# Reading a nanobody interface, one mutant at a time

The target is an Asp23/Gls24 family envelope stress response protein: MSAKVTNQYGNIEIDNQVIAQVVYRAAMESYGLVGLAYKSKGIVELLKGENATKGVRVEEVEEDAIAIELYVIIQYGTNISTVANNIIDRVKYVVEKMTGVRVTRIDINVQGIRVK

The starting nanobody, numbered sequentially rather than by an antibody scheme: QVQLVESGGGLVQAGGSLRLSCAASGRTSSIKVMGWFRQAPGKEREIVGAIFSSGRVTYYADSVRGRVTISRDYAQNTVYLQMNSLKPEDTAVYYCAAIVSDDITDLRSEGLYDYWGQGTQVTVSS

Folding the sequences together gives this model.
Amino acid sequence: MSAKVTNQYGNIEIDNQVIAQVVYRAAMESYGLVGLAYKSKGIVELLKGENATKGVRVEEVEEDAIAIELYVIIQYGTNISTVANNIIDRVKYVVEKMTGVRVTRIDINVQGIRVK
Amino acid sequence: QVQLVESGGGLVQAGGSLRLSCAASGRTSSIKVMGWFRQAPGKEREIVGAIFSSGRVTYYADSVRGRVTISRDYAQNTVYLQMNSLKPEDTAVYYCAAIVSDDITDLRSEGLYDYWGQGTQVTVSS
């Protein structure tokens, strides 16, 4: 699946996996985020390396617009509202700046609250 | 200054589905988080999941992850717990709870929840 940005020179198609990488890198700059997570049969695992984008779900809502779901582990002792809002703001800004695709909604699914 | 009333409990067969409702009244604009807890016979009360007032942040306990969804109806100040693939071990009294403070450091901590409902019984037969 991909999102499109159309201009007078043609169409630019951006693969959802590329968007997911941008999302992952942007989210990981947020204080209080331990990492992205994937749930496998009742066990929540921190994602590493090439599998990190499994914690990002990108949904195309319009030709030039997406919605994002993030699956996160938050640092114990941090304010969850603050951490989540910072992730949302940073991801929206970076994705729209780097790709030109509109981000209509970001949902944060907290998978765990852990000491690193 | 917040009242919470659960409904939708009952008897359901294993593998079935059930939707619980939590209606909030009073100073509902002060609510930051709505959570669902459950207490099985002889066990400590435990979190099932929680949703922030924005509707954009959710948490689910490992024991129910993938089988439950929390959603909100802002027009009716109601939060829902949709439970699927129910198991006998899901048998419990289910409580709705609300956090009104801004210092939200652990959604699993009962001590952060300022208001509680009276509970609704869910019984899952094998």

Every structure and outcome here is a computed prediction, not a laboratory measurement.

## 1. R56K+Y59D

Our template, the best design so far, is the starting nanobody. In its CDR2 loop, R56 lies against target R105 and pairs backbones with target I108, while Y59 rests on target V110. Does R56K+Y59D improve predicted binding?

Result: No, it declines sharply.

No reliable pose emerges. Lysine preserves the charge, so the likelier problem is aspartate replacing a ring beside a nonpolar residue.

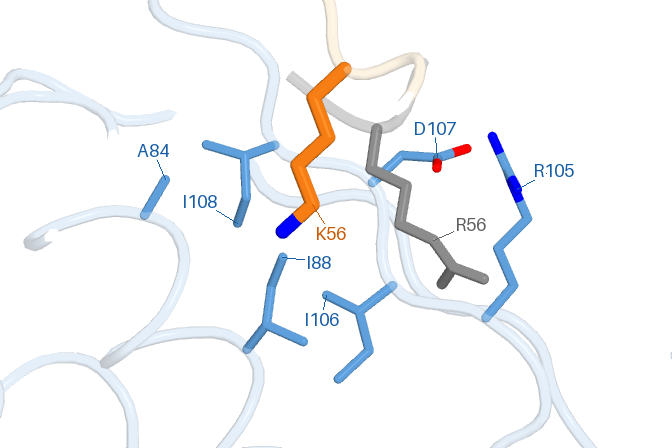
R56K overlaid on the template's pose near target R105 and I108, with the old side chain gray, the new orange and target residues blue. Dashes in these pictures mark polar contacts in a single prediction; the discussion ignores those that don't recur across predictions.

## 2. D106Q+R108K

In the binder's CDR3, D106 leans on target Y76, and R108 grazes target Y76 and I113. True or false: D106Q+R108K strengthens predicted binding.

Result: False; it gets much weaker.

The binder has no convincing placement. Losing the acid may matter, but these few contacts do not explain the drop.

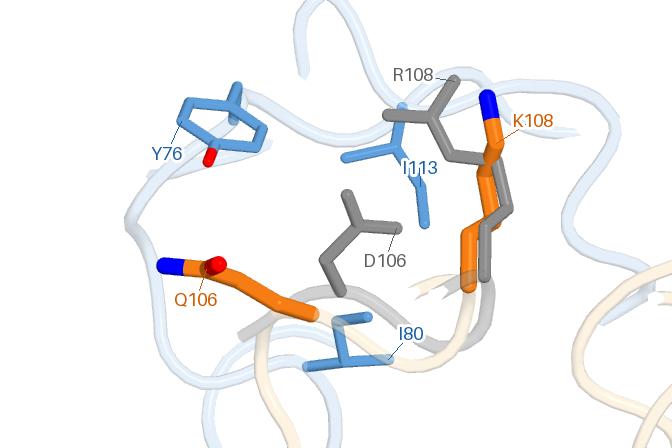
D106Q+R108K overlaid on the template's pose near target Y76, I80 and I113.

## 3. L107P+R108L

Binder L107 sits against target I80, and binder R108 only brushes the target. Is L107P+R108L a stronger or weaker predicted binder than the template?

Result: Far weaker.

The pose becomes uncertain. Proline restricts the backbone and may pull a useful nonpolar contact away from target I80.

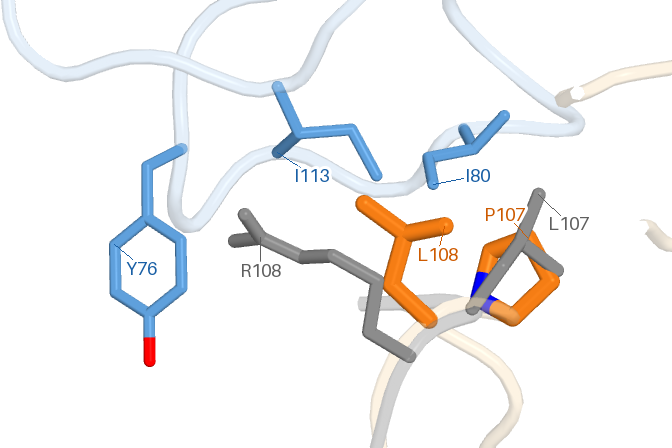
L107P+R108L overlaid on the template's pose near target Y76, I80 and I113.

## 4. G55H+Y59Q

Binder G55 hydrogen-bonds through its backbone to target R105, and binder Y59 covers target V110. Which way does predicted affinity move with G55H+Y59Q?

Result: Steeply downward.

No dependable complex appears. Glutamine is probably a poor cover for valine, and the loop may need glycine's flexibility.

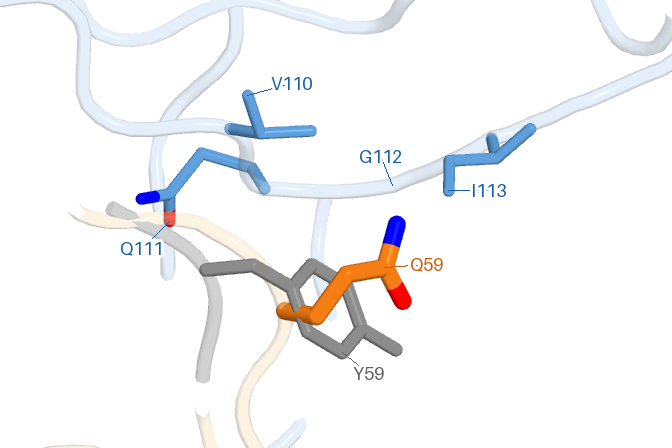
Y59Q overlaid on the template's pose near target V110 and Q111.

## 5. D103E+I104V+T105S

Binder I104 pairs backbones with target I80. Its neighbors make glancing contacts, D103 with target N79 and T105 with target G77, T78, I80 and I113. Where does D103E+I104V+T105S land against the template?

Result: Far below it in the predictions.

Although each swap is conservative, the placement is unreliable. The contacts do not reveal why.

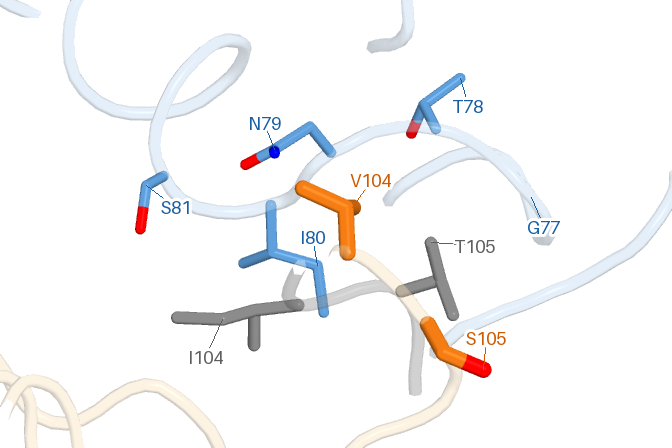
I104V+T105S overlaid on the template's pose beside target G77 through S81.

## 6. R56D+V57W+D102Y

Binder R56 sits near the like-charged target R105, V57 nestles against target A84 and I108, and the D102 backbone bonds to target N79. Does R56D+V57W+D102Y improve modelled binding?

Result: No, it falls a long way.

There is no credible pose. Aspartate should suit target R105, but tryptophan may be too large for valine's niche.

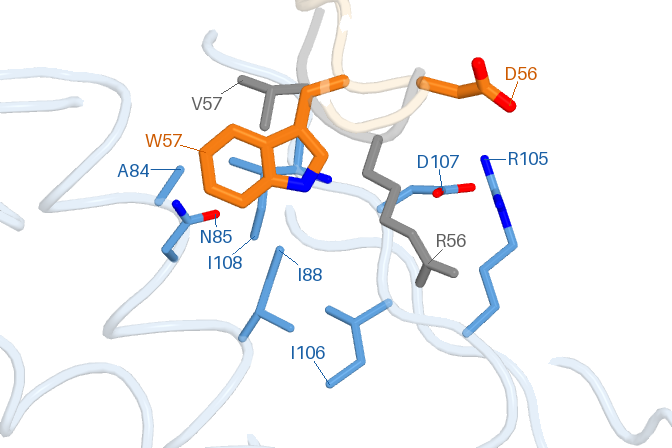
R56D+V57W overlaid on the template's pose near target A84, R105 and I108.

## 7. R56W+V57M+D106Y

Binder R56 meets target R105 and I108, V57 meets target A84 and I108, and D106 meets target Y76. True or false: R56W+V57M+D106Y tightens predicted binding.

Result: False; it weakens greatly.

The binder finds no settled position. Added bulk may crowd the interface, though no single swap can be blamed.

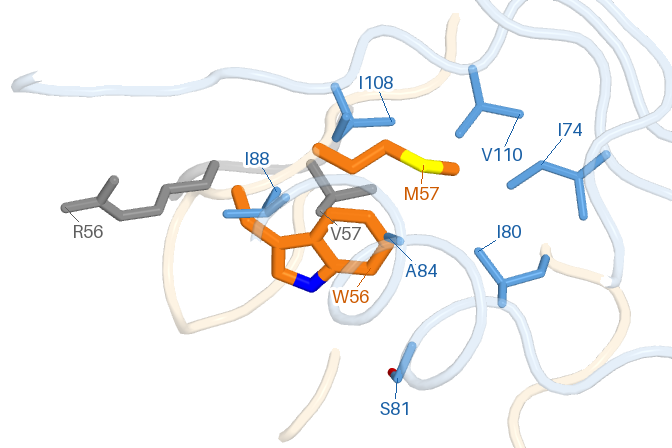
R56W+V57M overlaid on the template's pose near target A84, I88 and I108.

## 8. V57I+T58R+I104V

Binder V57 touches target A84 and I108. Binder T58 pairs backbones with target I108 and V110 and bonds to target N109, while binder I104 pairs with target I80. Is V57I+T58R+I104V predicted to be stronger or weaker?

Result: Stronger, and it becomes the template.

Binder I57 now also reaches target S81. Binder R58 trades the N109 bond for a salt bridge to target D107, despite the nearby positive target R105. The backbone pairings survive, including that of binder V104. Fuller packing and the charge pair plausibly help, but neither is tested alone.

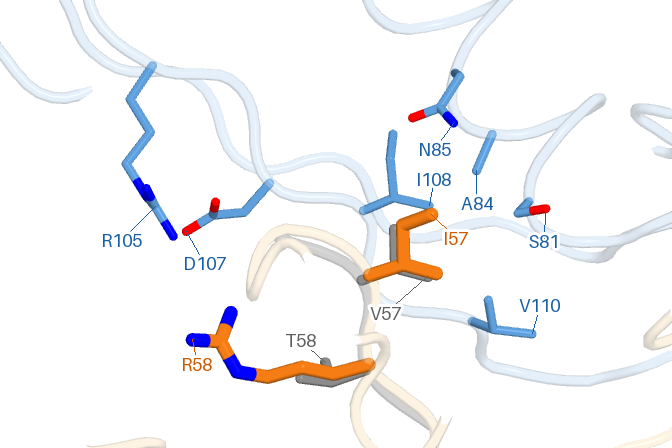
V57I+T58R beside target S81, A84, D107 and I108.

## 9. F52Y+T105F

Binder F52 presses on target I80 and S81, and binder T105 on target G77. Which way does computed affinity move with F52Y+T105F?

Result: Downward.

Binder Y52 keeps both partners, and F105 spreads across target G77, T78 and N79. More contact is evidently not enough: the ring may suit this polar loop poorly, or the tyrosine hydroxyl may be costly to bury.

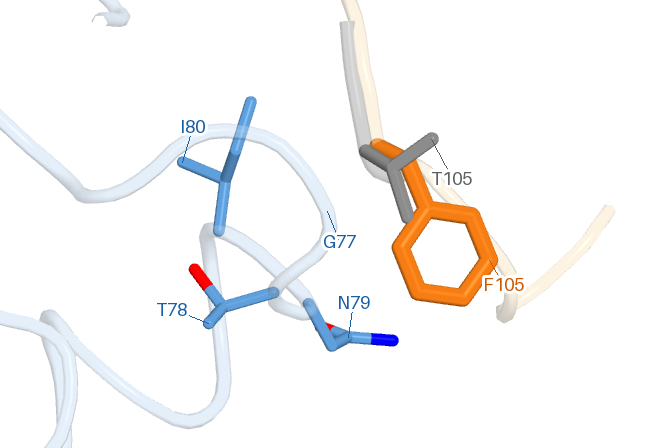
T105F beside target G77, T78 and N79.

## 10. G55A+R56Y+T105S

Binder G55 bonds to target R105, and T105 touches target G77. Binder R56 now lies on target I88, still pairing with target I108. Where does G55A+R56Y+T105S land?

Result: Well below the template in predicted binding.

The pose is no longer trustworthy. A methyl and a ring side by side may distort CDR2 where it meets the target strand.

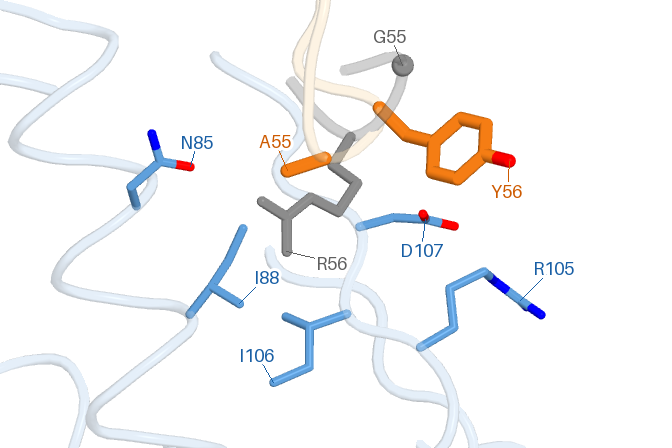
G55A+R56Y near target N85, I88 and R105.

## 11. G55S+R108K

The backbone of binder G55 bonds to target R105, while binder R108 skims target I113. Does G55S+R108K improve predicted binding?

Result: No, it declines.

Binder S55 bonds to target N85 instead, and K108 has no lasting partner. Binder R56 gains contact with target R105 and a salt bridge to target D107, while binder R58 moves away from R105. These apparent gains may come with a less favorable loop shape.

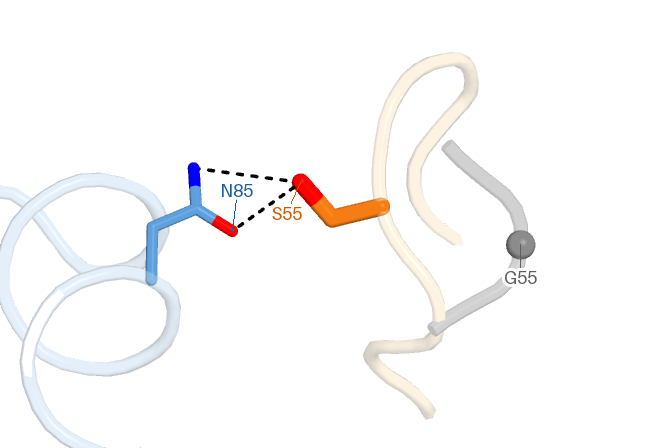
G55S near target N85, with the old binder overlaid on the new pose.

## 12. F52L+V104L+T105F

Binder F52 covers target I80 and S81, V104 pairs with target I80, and T105 touches target G77. True or false: F52L+V104L+T105F strengthens modelled binding.

Result: False; it gets far weaker.

Binder L104 keeps the backbone bond, and F105 shifts to target T78 and N79. Binder L52 loses target I80, and binder I57 loses target S81. Looser packing on this target helix is a likely cause.

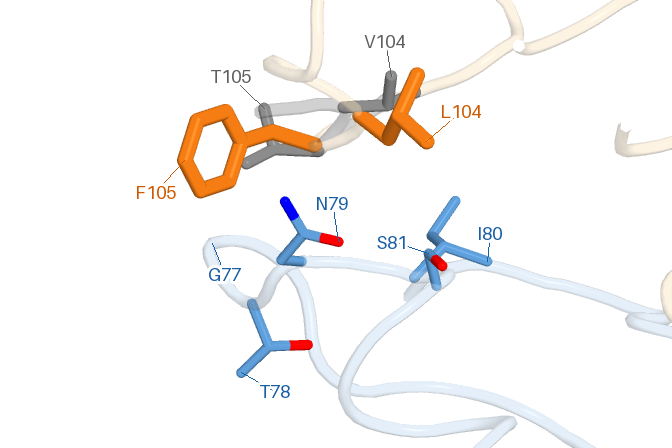
V104L+T105F beside target G77 through S81.

## 13. F52Q+D102E

Binder F52 rests on target I80 and S81, and the backbone of binder D102 bonds to target N79. Is F52Q+D102E a stronger or weaker predicted binder?

Result: Much weaker.

No firm pose is found. Glutamate could keep a backbone bond, so suspicion falls on polar glutamine facing target I80.

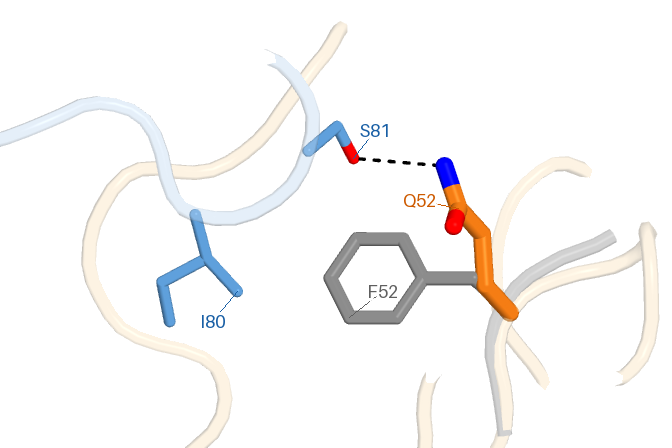
F52Q near target I80 and S81.

## 14. R56Y+R58I+D106S

Binder R56 lies on target I88, R58 forms a salt bridge with target D107, and both pair with the target strand. Binder D106 touches target Y76. Which way does expected affinity move with R56Y+R58I+D106S?

Result: Sharply downward.

The placement is doubtful. Isoleucine cannot form the salt bridge, but the starting design holds a pose without it, so the other swaps probably contribute.

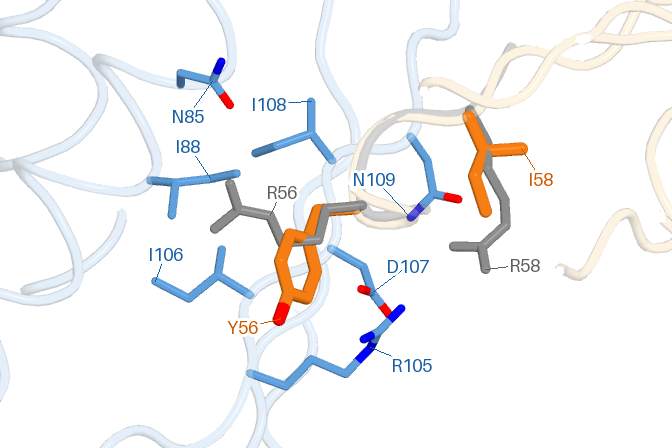
R56Y+R58I near target I88, D107 and I108.

## 15. G55Y+D102S+V104A

Binder G55, D102 and V104 bond through their backbones to target R105, N79 and I80, respectively. Where does G55Y+D102S+V104A land?

Result: Below the template in the predictions.

Binder A104 keeps its bond, Y55 leans on target N85, and S102 loses steady contact. Binder R56 meets target R105 and takes over the D107 salt bridge from binder R58, while binder I57 leaves target S81. The grip of both loops seems to loosen.

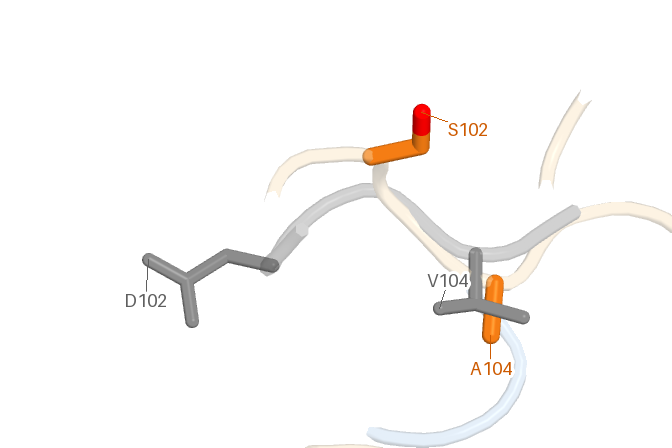
D102S+V104A, with no target residue close enough to draw.

## 16. R58G+Y59L

Binder R58 engages target D107 and pairs with target I108 and V110, and binder Y59 covers V110. Does R58G+Y59L improve computed binding?

Result: No, it drops heavily.

No clear pose results. Glycine removes the salt bridge and tends to destabilize strands. Leucine's failure to rescue the pair hints that position 59 needs more than a greasy side chain.

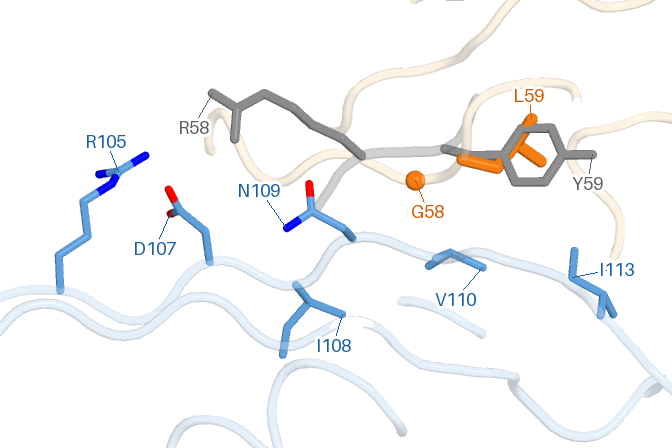
R58G+Y59L overlaid on the template's pose near target D107, I108 and V110.

## 17. I57V+V104Y

Binder I57 fits against target S81, A84 and I108, and binder V104 pairs with target I80. True or false: I57V+V104Y strengthens predicted binding.

Result: False; it becomes much weaker.

The binder cannot be placed with confidence. Valine at 57 supports a pose in the starting design, making the bulky Y104 the likelier culprit.

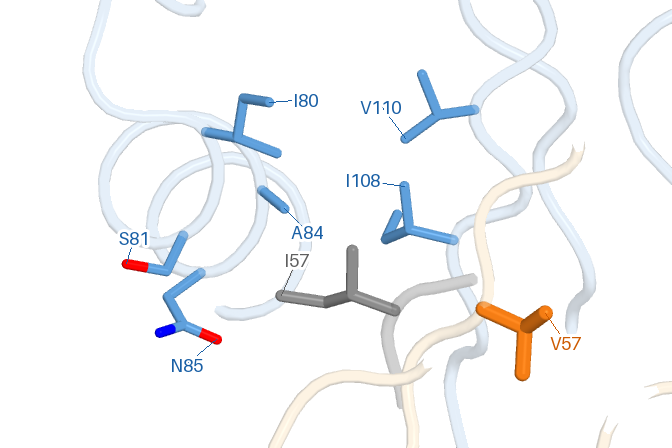
I57V overlaid on the template's pose near target S81, A84 and I108.

## 18. D106E+R108T

Binder D106 leans on target Y76, and binder R108 brushes target I113. Is D106E+R108T predicted to be stronger or weaker than the template?

Result: Stronger, and both swaps are kept.

Binder E106 only grazes target I80, and T108 has no steady partner, so these contacts do not explain the gain. Keeping the acid while shedding a long, positive side chain may help CDR3 settle.

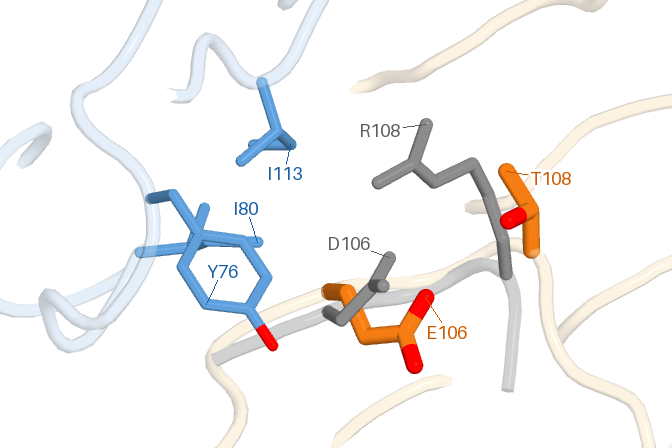
D106E+R108T near target Y76, I80 and I113.

## What the target wants

The best design carries V57I+T58R+I104V+D106E+R108T: QVQLVESGGGLVQAGGSLRLSCAASGRTSSIKVMGWFRQAPGKEREIVGAIFSSGRIRYYADSVRGRVTISRDYAQNTVYLQMNSLKPEDTAVYYCAAIVSDDVTELTSEGLYDYWGQGTQVTVSS

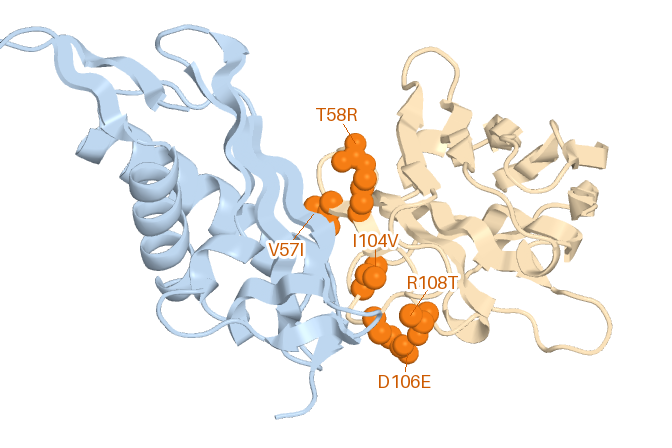
The final complex, with the target pale blue, the binder pale orange and side chains changed from the start as orange spheres.

Its predicted binding is far better than the start's, with moderate confidence in the interface. Every mutant combines swaps, so preferences at single positions remain inferences.

The predictions favor a CDR2 that pairs backbones with target I108 and V110 through binder positions 56 and 58. Around that pairing, they favor binder glycine at 55, arginine at 56, isoleucine at 57 against target S81, A84 and I108, and arginine at 58 facing target D107. Aromatic rings suit the nonpolar patches: binder F52 on target I80, and binder Y59 on target V110. Framework D62 and R65, never varied, add bonds to target K39 and Q111.

In CDR3, they favor binder D102 and D103 bonding to target N79, compact V104 pairing with target I80, T105 against target G77 and T78, and L107 on target I80. An acid at binder 106 with threonine at 108 also fares well.

They disfavor designs that replace binder F52, G55, R56 or Y59, put large rings at 57, 104 or 105, remove the acid at 106, or place proline at 107.